The target was a DNA-binding MarR family transcriptional regulator from an unclassified Curtobacterium.

Target sequence: MTNTLTTLTTADRPAPVDDLDRVLQAFRALQTQHARVLTHQSALRGLHATDLRFLVFVAGADAGVTPKHASDHLELTTGAMTSLIDRLEQRGHIERRPNPGDRRSILVHLTPSGAAVAGEVAALYREAFRSGVDPADLARVAAALEAVGSALDRRR

Starting minibinder sequence: MSEEEEERKELRALFLFNVYMQLDELIDFAIKNGMSAEAIREVVERLYKLIKKLLKENGADEEFLEQLENVFEDAFDRIDAYEERRRREEGEGQ

Structure prediction before any mutation:
């Protein structure tokens, strides 16, 4: 095993030699910053990092989400998803509602406080993209990210 | 909040971030090298106990210890998901 833990904490990687290397280096740096934002924002609120991921995910779904849809998306076990839902409901960030399309399941919705948390976190990313990417390039960047994400998903 | 309190919270967040990143890489490496979920869980649990002990000995309050616990609970949830995937792959054909 290379000393991966030391690499994460101490070393900058060399400058990339071509554009693909540059993109890969930038992607790793962005992932590091995403993790920093996620852990910082969750710590401030006494939440798990995964709690924030869940709240943002539900905020993007207009009609609420089923626990199964969320657990598949977040790659959590049923037990971990139940624990997450319980603690977020207890904190008042989400609520369970009957699922009109399936009486045996529920839909999870954000409360006003949950929506506020999700919105505050999302605003950090919205501002980062607004300041870091020329507005004229946003569509092209979105398409590129979608294409890479699809390619990675096919290799699961 | 005083300037000292704000700095303390920022240093805590940096510490938690580094723990989070190192757990993520450790678990990823262990999975790629074929370690069992049980072995990975044992390693991560020993790390949790060590870090918690060190933080307590250095005056960490209950809030900081809870934040640490939340980081490790996410790691254990990831190990559990790995274990479930392995069991499904071994039970293929049921």

All structures and binding outcomes described here came from computation, and none was measured.

## Design 1: Q67E

Gln67, in the binder's third helix, lay against target Ala43 and hydrogen-bonded to its backbone. Predicted affinity was much lower with Q67E, and the starting design remained the incumbent, the best so far. The variant had no reliable binding pose. A glutamine amide can donate a hydrogen bond to a backbone carbonyl, whereas charged glutamate cannot, which may explain the loss.

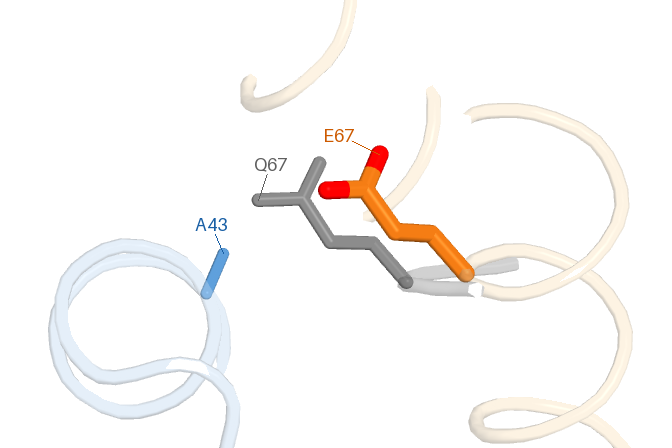
Q67E beside target Ala43, with the old side chain in gray, the new one in orange and target residues in blue. Dashes in these pictures mark polar contacts in a single prediction; a bond that most other predictions lack is treated as absent in the text.

## Design 2: Y20Q

Tyr20, in the binder's first helix, rested on target Thr39. The calculation disfavored Y20Q, so it was dropped. Gln20 hydrogen-bonded to Thr39 and binder Phe17 gained contact with the same residue, but binder Glu66 lost its salt bridge to target Arg91. In this background, the new polar contact apparently did not repay those changes.

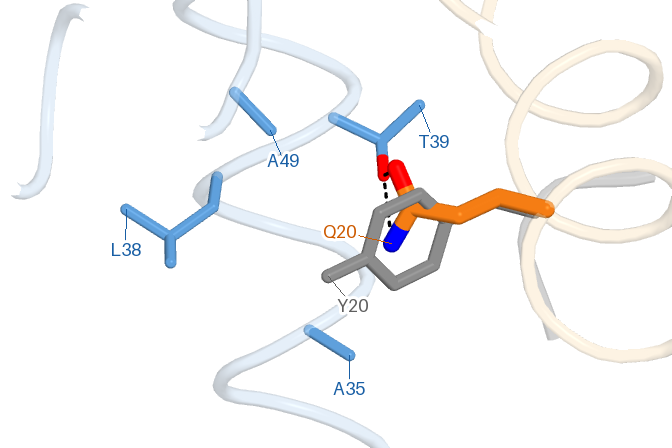
Y20Q near target Ala35, Leu38, Thr39 and Ala49.

## Design 3: L26I/D74G

Binder Leu26, in the first helix, had no steady target contact. Asp74, in the third, touched target His48 and hydrogen-bonded to the backbone of Ala49 and Thr50 and to the Thr50 side chain. The pair was predicted to weaken binding greatly and was rejected. No dependable pose emerged. Glycine removes the carboxylate and tends to destabilize helices, making D74G the likelier cause, although it was not tested alone.

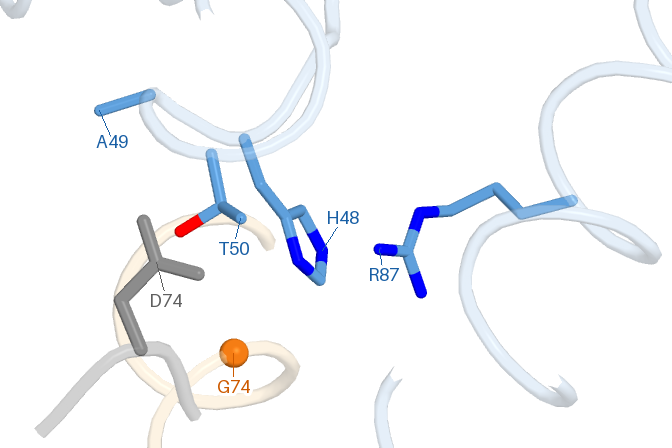
D74G near target His48, Ala49, Thr50 and Arg87.

## Design 4: M21Q

Met21, in the binder's first helix, only grazed target Thr32 and Ala35. M21Q was predicted to be harmless but brought no gain, and the incumbent stayed. Gln21 grazed the same residues, suggesting that this position was too peripheral for its polarity to matter much.

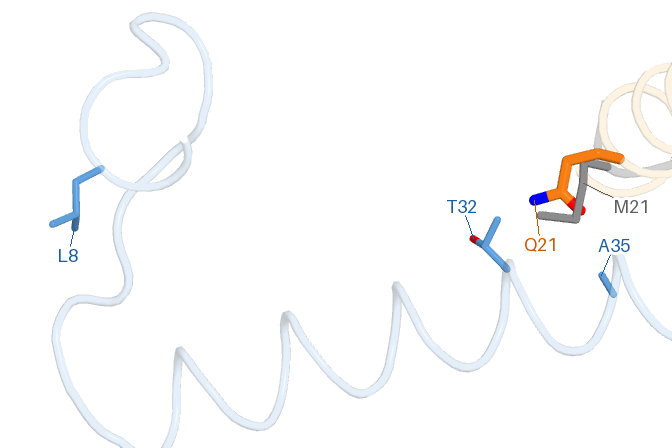
M21Q near target Leu8, Thr32 and Ala35.

## Design 5: Y20M/E25D

Both substitutions fell in the binder's first helix, where Tyr20 lay on target Thr39 and Glu25 made no lasting contact. The predicted effect was negative, and neither was kept. Met20 only brushed target Ala35 and Thr39, binder Phe17 again picked up Thr39, and Asp25 remained off the interface. Flexible methionine may have filled the space less well than the ring, though aspartate's poor helix propensity could also have contributed.

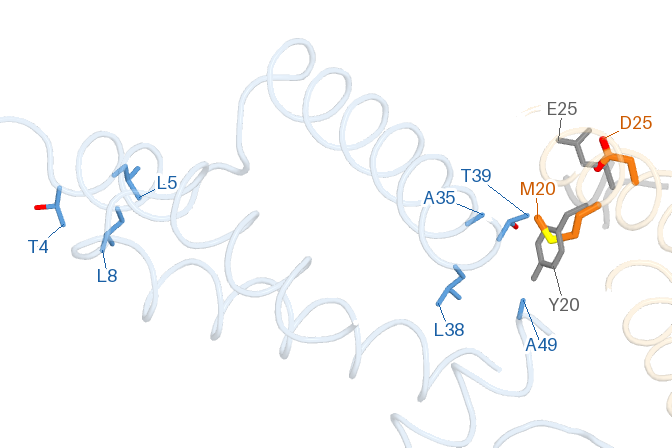
Y20M/E25D, with target residues including Ala35, Leu38, Thr39 and Ala49.

## Design 6: A13L

Ala13, in the binder's first helix, sat against target His40. A13L was predicted to strengthen binding greatly, and this design became the incumbent. Leu13 packed against both His40 and Leu44 of the target, and its backbone hydrogen-bonded to His40. The longer side chain probably buried nonpolar surface that alanine could not reach. The gain came despite the loss of the salt bridge from binder Glu66 to target Arg91.

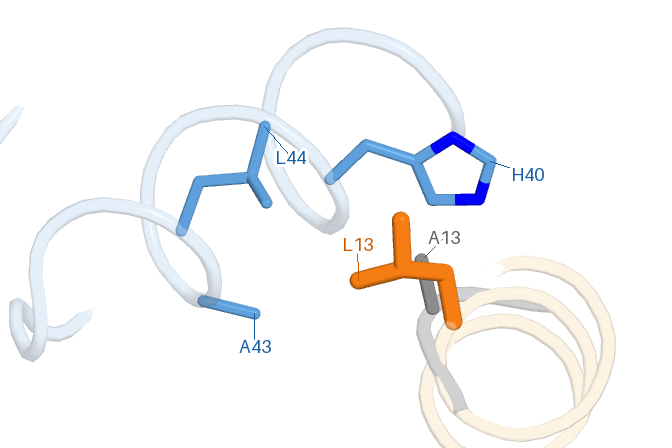
A13L beside target His40, Ala43 and Leu44.

## Design 7: L13N/Y20A/N70I/A81Q

In the incumbent, Leu13 covered target His40 and Leu44, while Tyr20 now only skimmed target Ala35, Thr39 and Ala49. In the binder's third helix, Asn70 touched target Leu47 and hydrogen-bonded to His48, and Ala81 lay at the edge of target Glu75 and Thr77. The calculation strongly disfavored the combination, which was discarded. It yielded no trustworthy pose. Placing polar asparagine at the nonpolar contact of Leu13 was a plausible cause, but the other substitutions could have shared the blame.

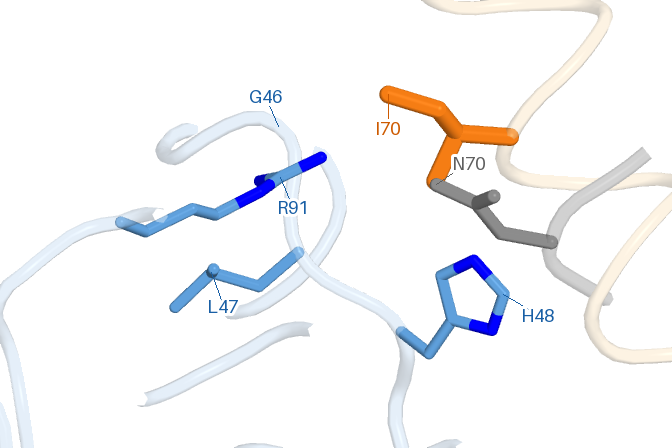
N70I near target Gly46, Leu47, His48 and Arg91.

## Design 8: F17Q/Q67I/N70Y/A81L

Phe17, in the binder's first helix, lay across target Ala35 and Arg36. Gln67 bonded to the backbone of target Ala43, Asn70 engaged target Leu47 and His48, and Ala81 brushed target Glu75 and Thr77. Predicted affinity was far lower, leaving the incumbent unchanged. The variant could not be placed with confidence. Losing an aromatic ring and the hydrogen-bonding amides together may have undermined both contacting helices.

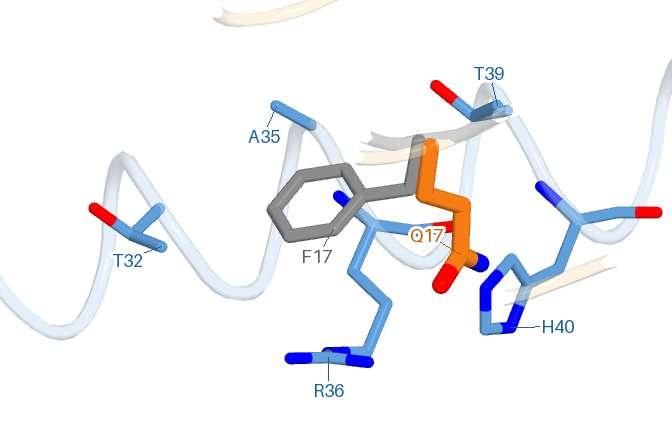
F17Q, with the variant laid onto the earlier design's pose, near target Thr32, Ala35, Arg36, Thr39 and His40.

## Design 9: E6R/K9Q/F29R/G93D

Glu6, Lys9 and Phe29 in the binder's first helix, and Gly93 near its C terminus, all lacked steady target contacts. Together the substitutions were predicted to be helpful, and all were carried into a new incumbent. Gln9 lightly touched target Leu44, the other new residues stayed clear of the target, and binder Glu66 regained its salt bridge to target Arg91. These modest changes neither clearly explained the gain nor singled out a substitution.

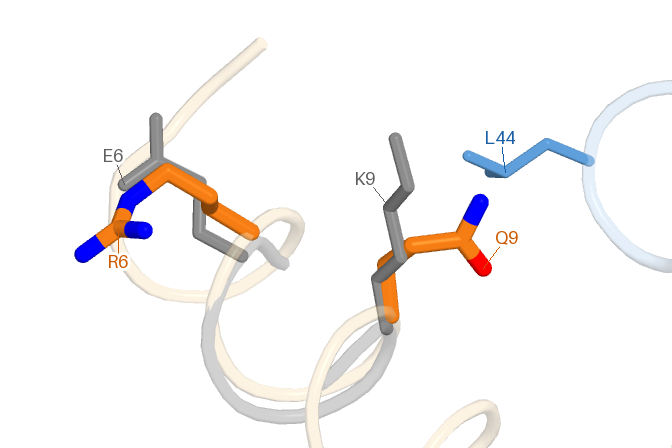
K9Q and E6R near target Leu44.

## Design 10: L14D/E73D

Leu14, in the binder's first helix, made only glancing contact with target His40. Glu73, in the third, lay against target His48 and hydrogen-bonded to it. Predicted affinity was higher, and the pair was adopted into the incumbent. Asp14 formed a salt bridge with target Arg36 and a hydrogen bond with His40, while Asp73 preserved the His48 contacts. A carboxylate probably suited the arginine and histidine better than leucine had, although L14D was not tested separately.

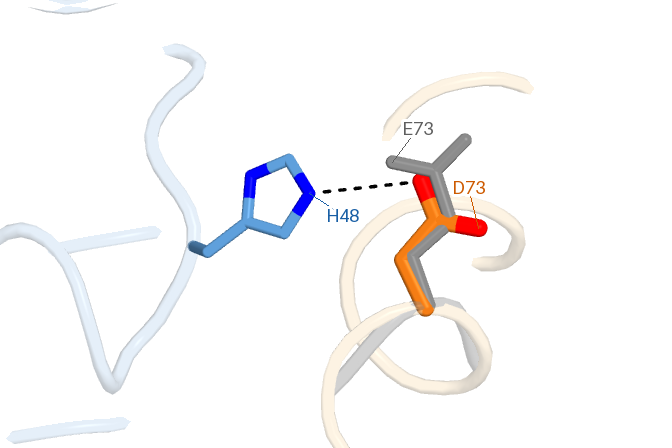
E73D beside target His48.

## Design 11: L47K/D73E

The binder's own Leu47, in its second helix, was off the interface, and Asp73 was bonded to target His48. The predicted effect was neutral, so the incumbent stood. Lys47 made no steady contact, Glu73 engaged His48 as before, and binder Tyr20 settled against target Ala35. Either acid seemed adequate at position 73, which pointed to L14D as the source of the preceding gain.

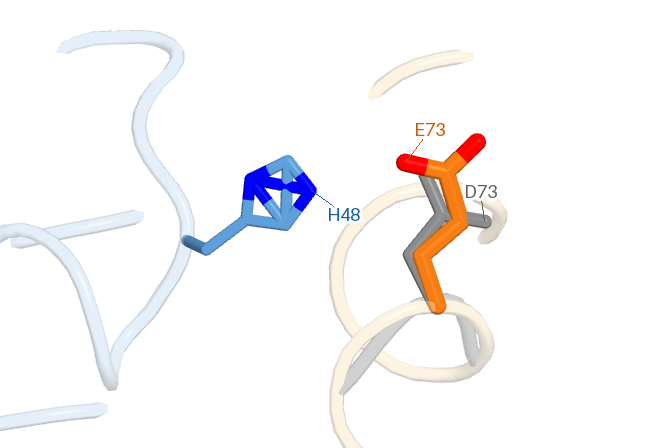
D73E beside target His48.

## Design 12: F17A/D74A/D80T/E84Q

Binder Phe17 spanned target Ala35, Arg36 and Thr39, and Asp74 held the target stretch from His48 to Thr50. Farther along the third helix, Asp80 grazed target Thr77 and Glu84 rested on it. The set was predicted to be very harmful and was not retained. No convincing pose remained. The alanines removed both a broad packing surface and a hydrogen-bond network, which probably mattered more than the changes near Thr77.

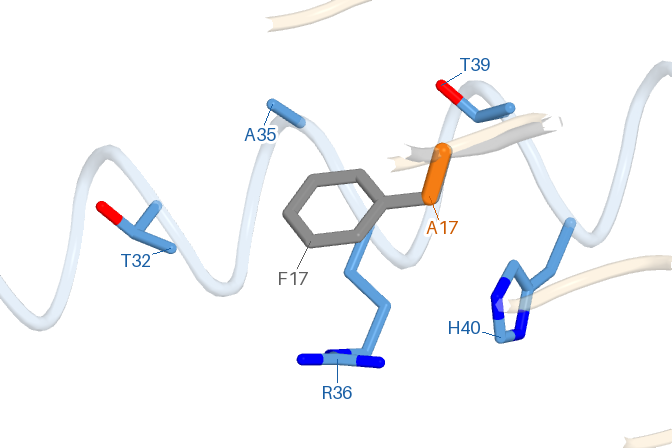
F17A, with the variant laid onto the earlier design's pose, near target Thr32, Ala35, Arg36, Thr39 and His40.

## Design 13: L13I/F17H/N70L/A81Y

Binder Leu13 contacted target His40 and Leu44, and Phe17 covered target Ala35, Arg36 and Thr39. Asn70 leaned on target His48, while Ala81 just reached target Glu75 and Thr77. These substitutions were predicted to weaken binding, and the incumbent was kept.

Ile13 still touched His40 but lost Leu44 and the backbone hydrogen bond. Binder Gln9 also lost Leu44, and Asp14 lost its bond to His40. Elsewhere contacts spread: His17 added target Thr32, Leu70 lay along target Gly46 to His48, Tyr81 met target Glu75 and Leu76, and Tyr20 reached Ala35. The wider coverage apparently did not offset the poorer fit around His40 and Leu44, though no single substitution could be blamed.

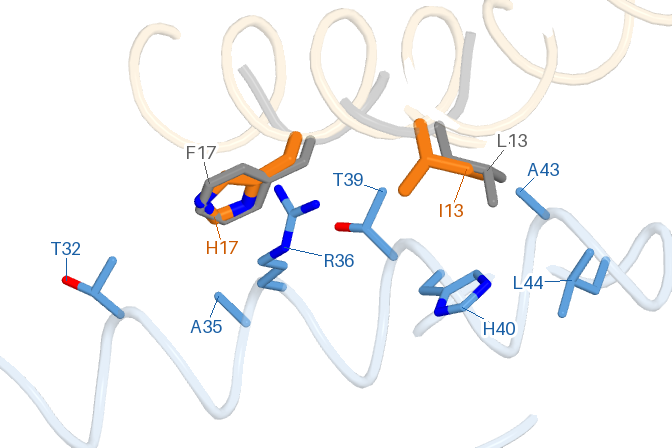
F17H and L13I, with target residues including Ala35, Arg36, Thr39, His40 and Leu44.

## Design 14: M35V/R86Y

Neither Met35, in a binder loop, nor Arg86, in the third helix, had a steady target contact. Predicted affinity was essentially unchanged, and the pair was left behind. Both new residues stayed away from the target, which probably explains their tolerance, and binder Tyr20 again rested on target Ala35.

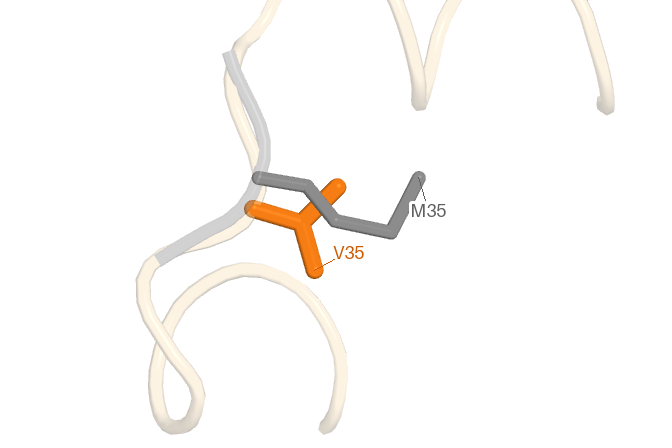
M35V, with no target residue close enough to be drawn.

## Design 15: Y20Q/N58K

Binder Tyr20 only skimmed target Ala35, Thr39 and Ala49, and Asn58, in the second helix, was off the interface. The calculation was indifferent to the pair, so the incumbent remained. Gln20 hydrogen-bonded to Thr39, Lys58 made no steady contact, and binder Phe17 gained target Thr32. Y20Q had been disfavored in the starting design, where the tyrosine packed more closely. With that contact now marginal, there was probably less to lose, although N58K may also have played a part.

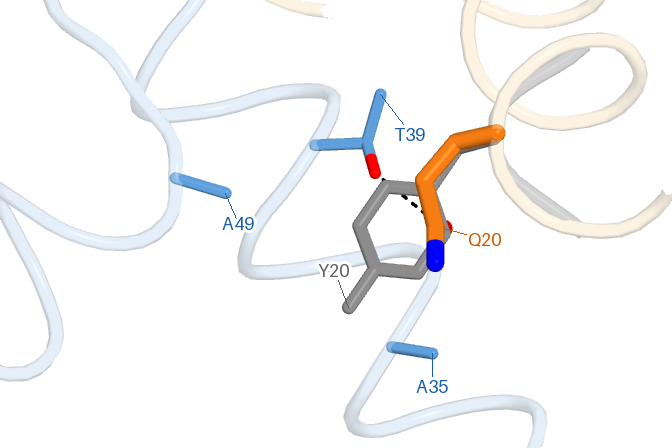
Y20Q near target Ala35, Thr39 and Ala49.

## The final design

Design 10 was the best overall, carrying E6R/K9Q/A13L/L14D/F29R/E73D/G93D. Its interface was modelled with confidence, and its predicted affinity was much higher than that of the starting design.

Final sequence: MSEEERERQELRLDFLFNVYMQLDELIDRAIKNGMSAEAIREVVERLYKLIKKLLKENGADEEFLEQLENVFDDAFDRIDAYEERRRREEGEDQ

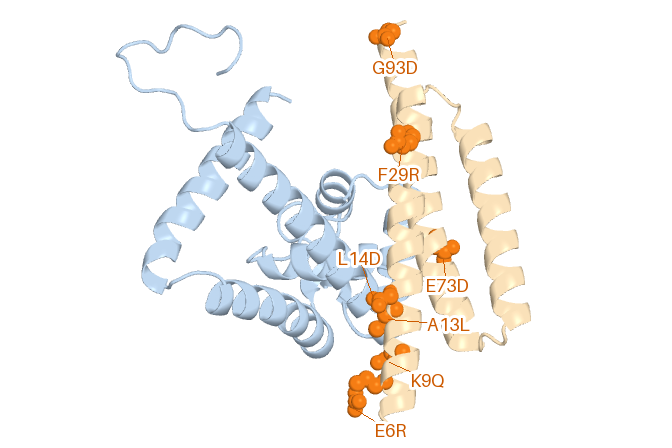
The final complex, with the target in pale blue, the binder in pale orange and side chains that differ from the start as orange spheres.

On the binder's first helix, the predictions favored leucine at position 13, reaching target His40 and Leu44; this was the only gain traced to a single substitution. They also supported aspartate at 14, facing target Arg36 and His40, and retaining Phe17 across target Ala35, Arg36 and Thr39.

On the third helix, they favored Gln67 against the backbone of target Ala43, either acid at 73 beside target His48, and Asp74 bonded to target Ala49 and Thr50. Binder Asn70, Asp77 and Glu84 completed this face, on target His48, Ala80 and Thr77 respectively, but their individual value was untested.

Position 21 and several sites off the interface tolerated change, and the preference at 20 appeared to depend on the background. The predictions argued against glutamate at 67 and, on the evidence of combined substitutions only, against replacing Leu13, removing the ring at 17 or stripping the carboxylate from 74.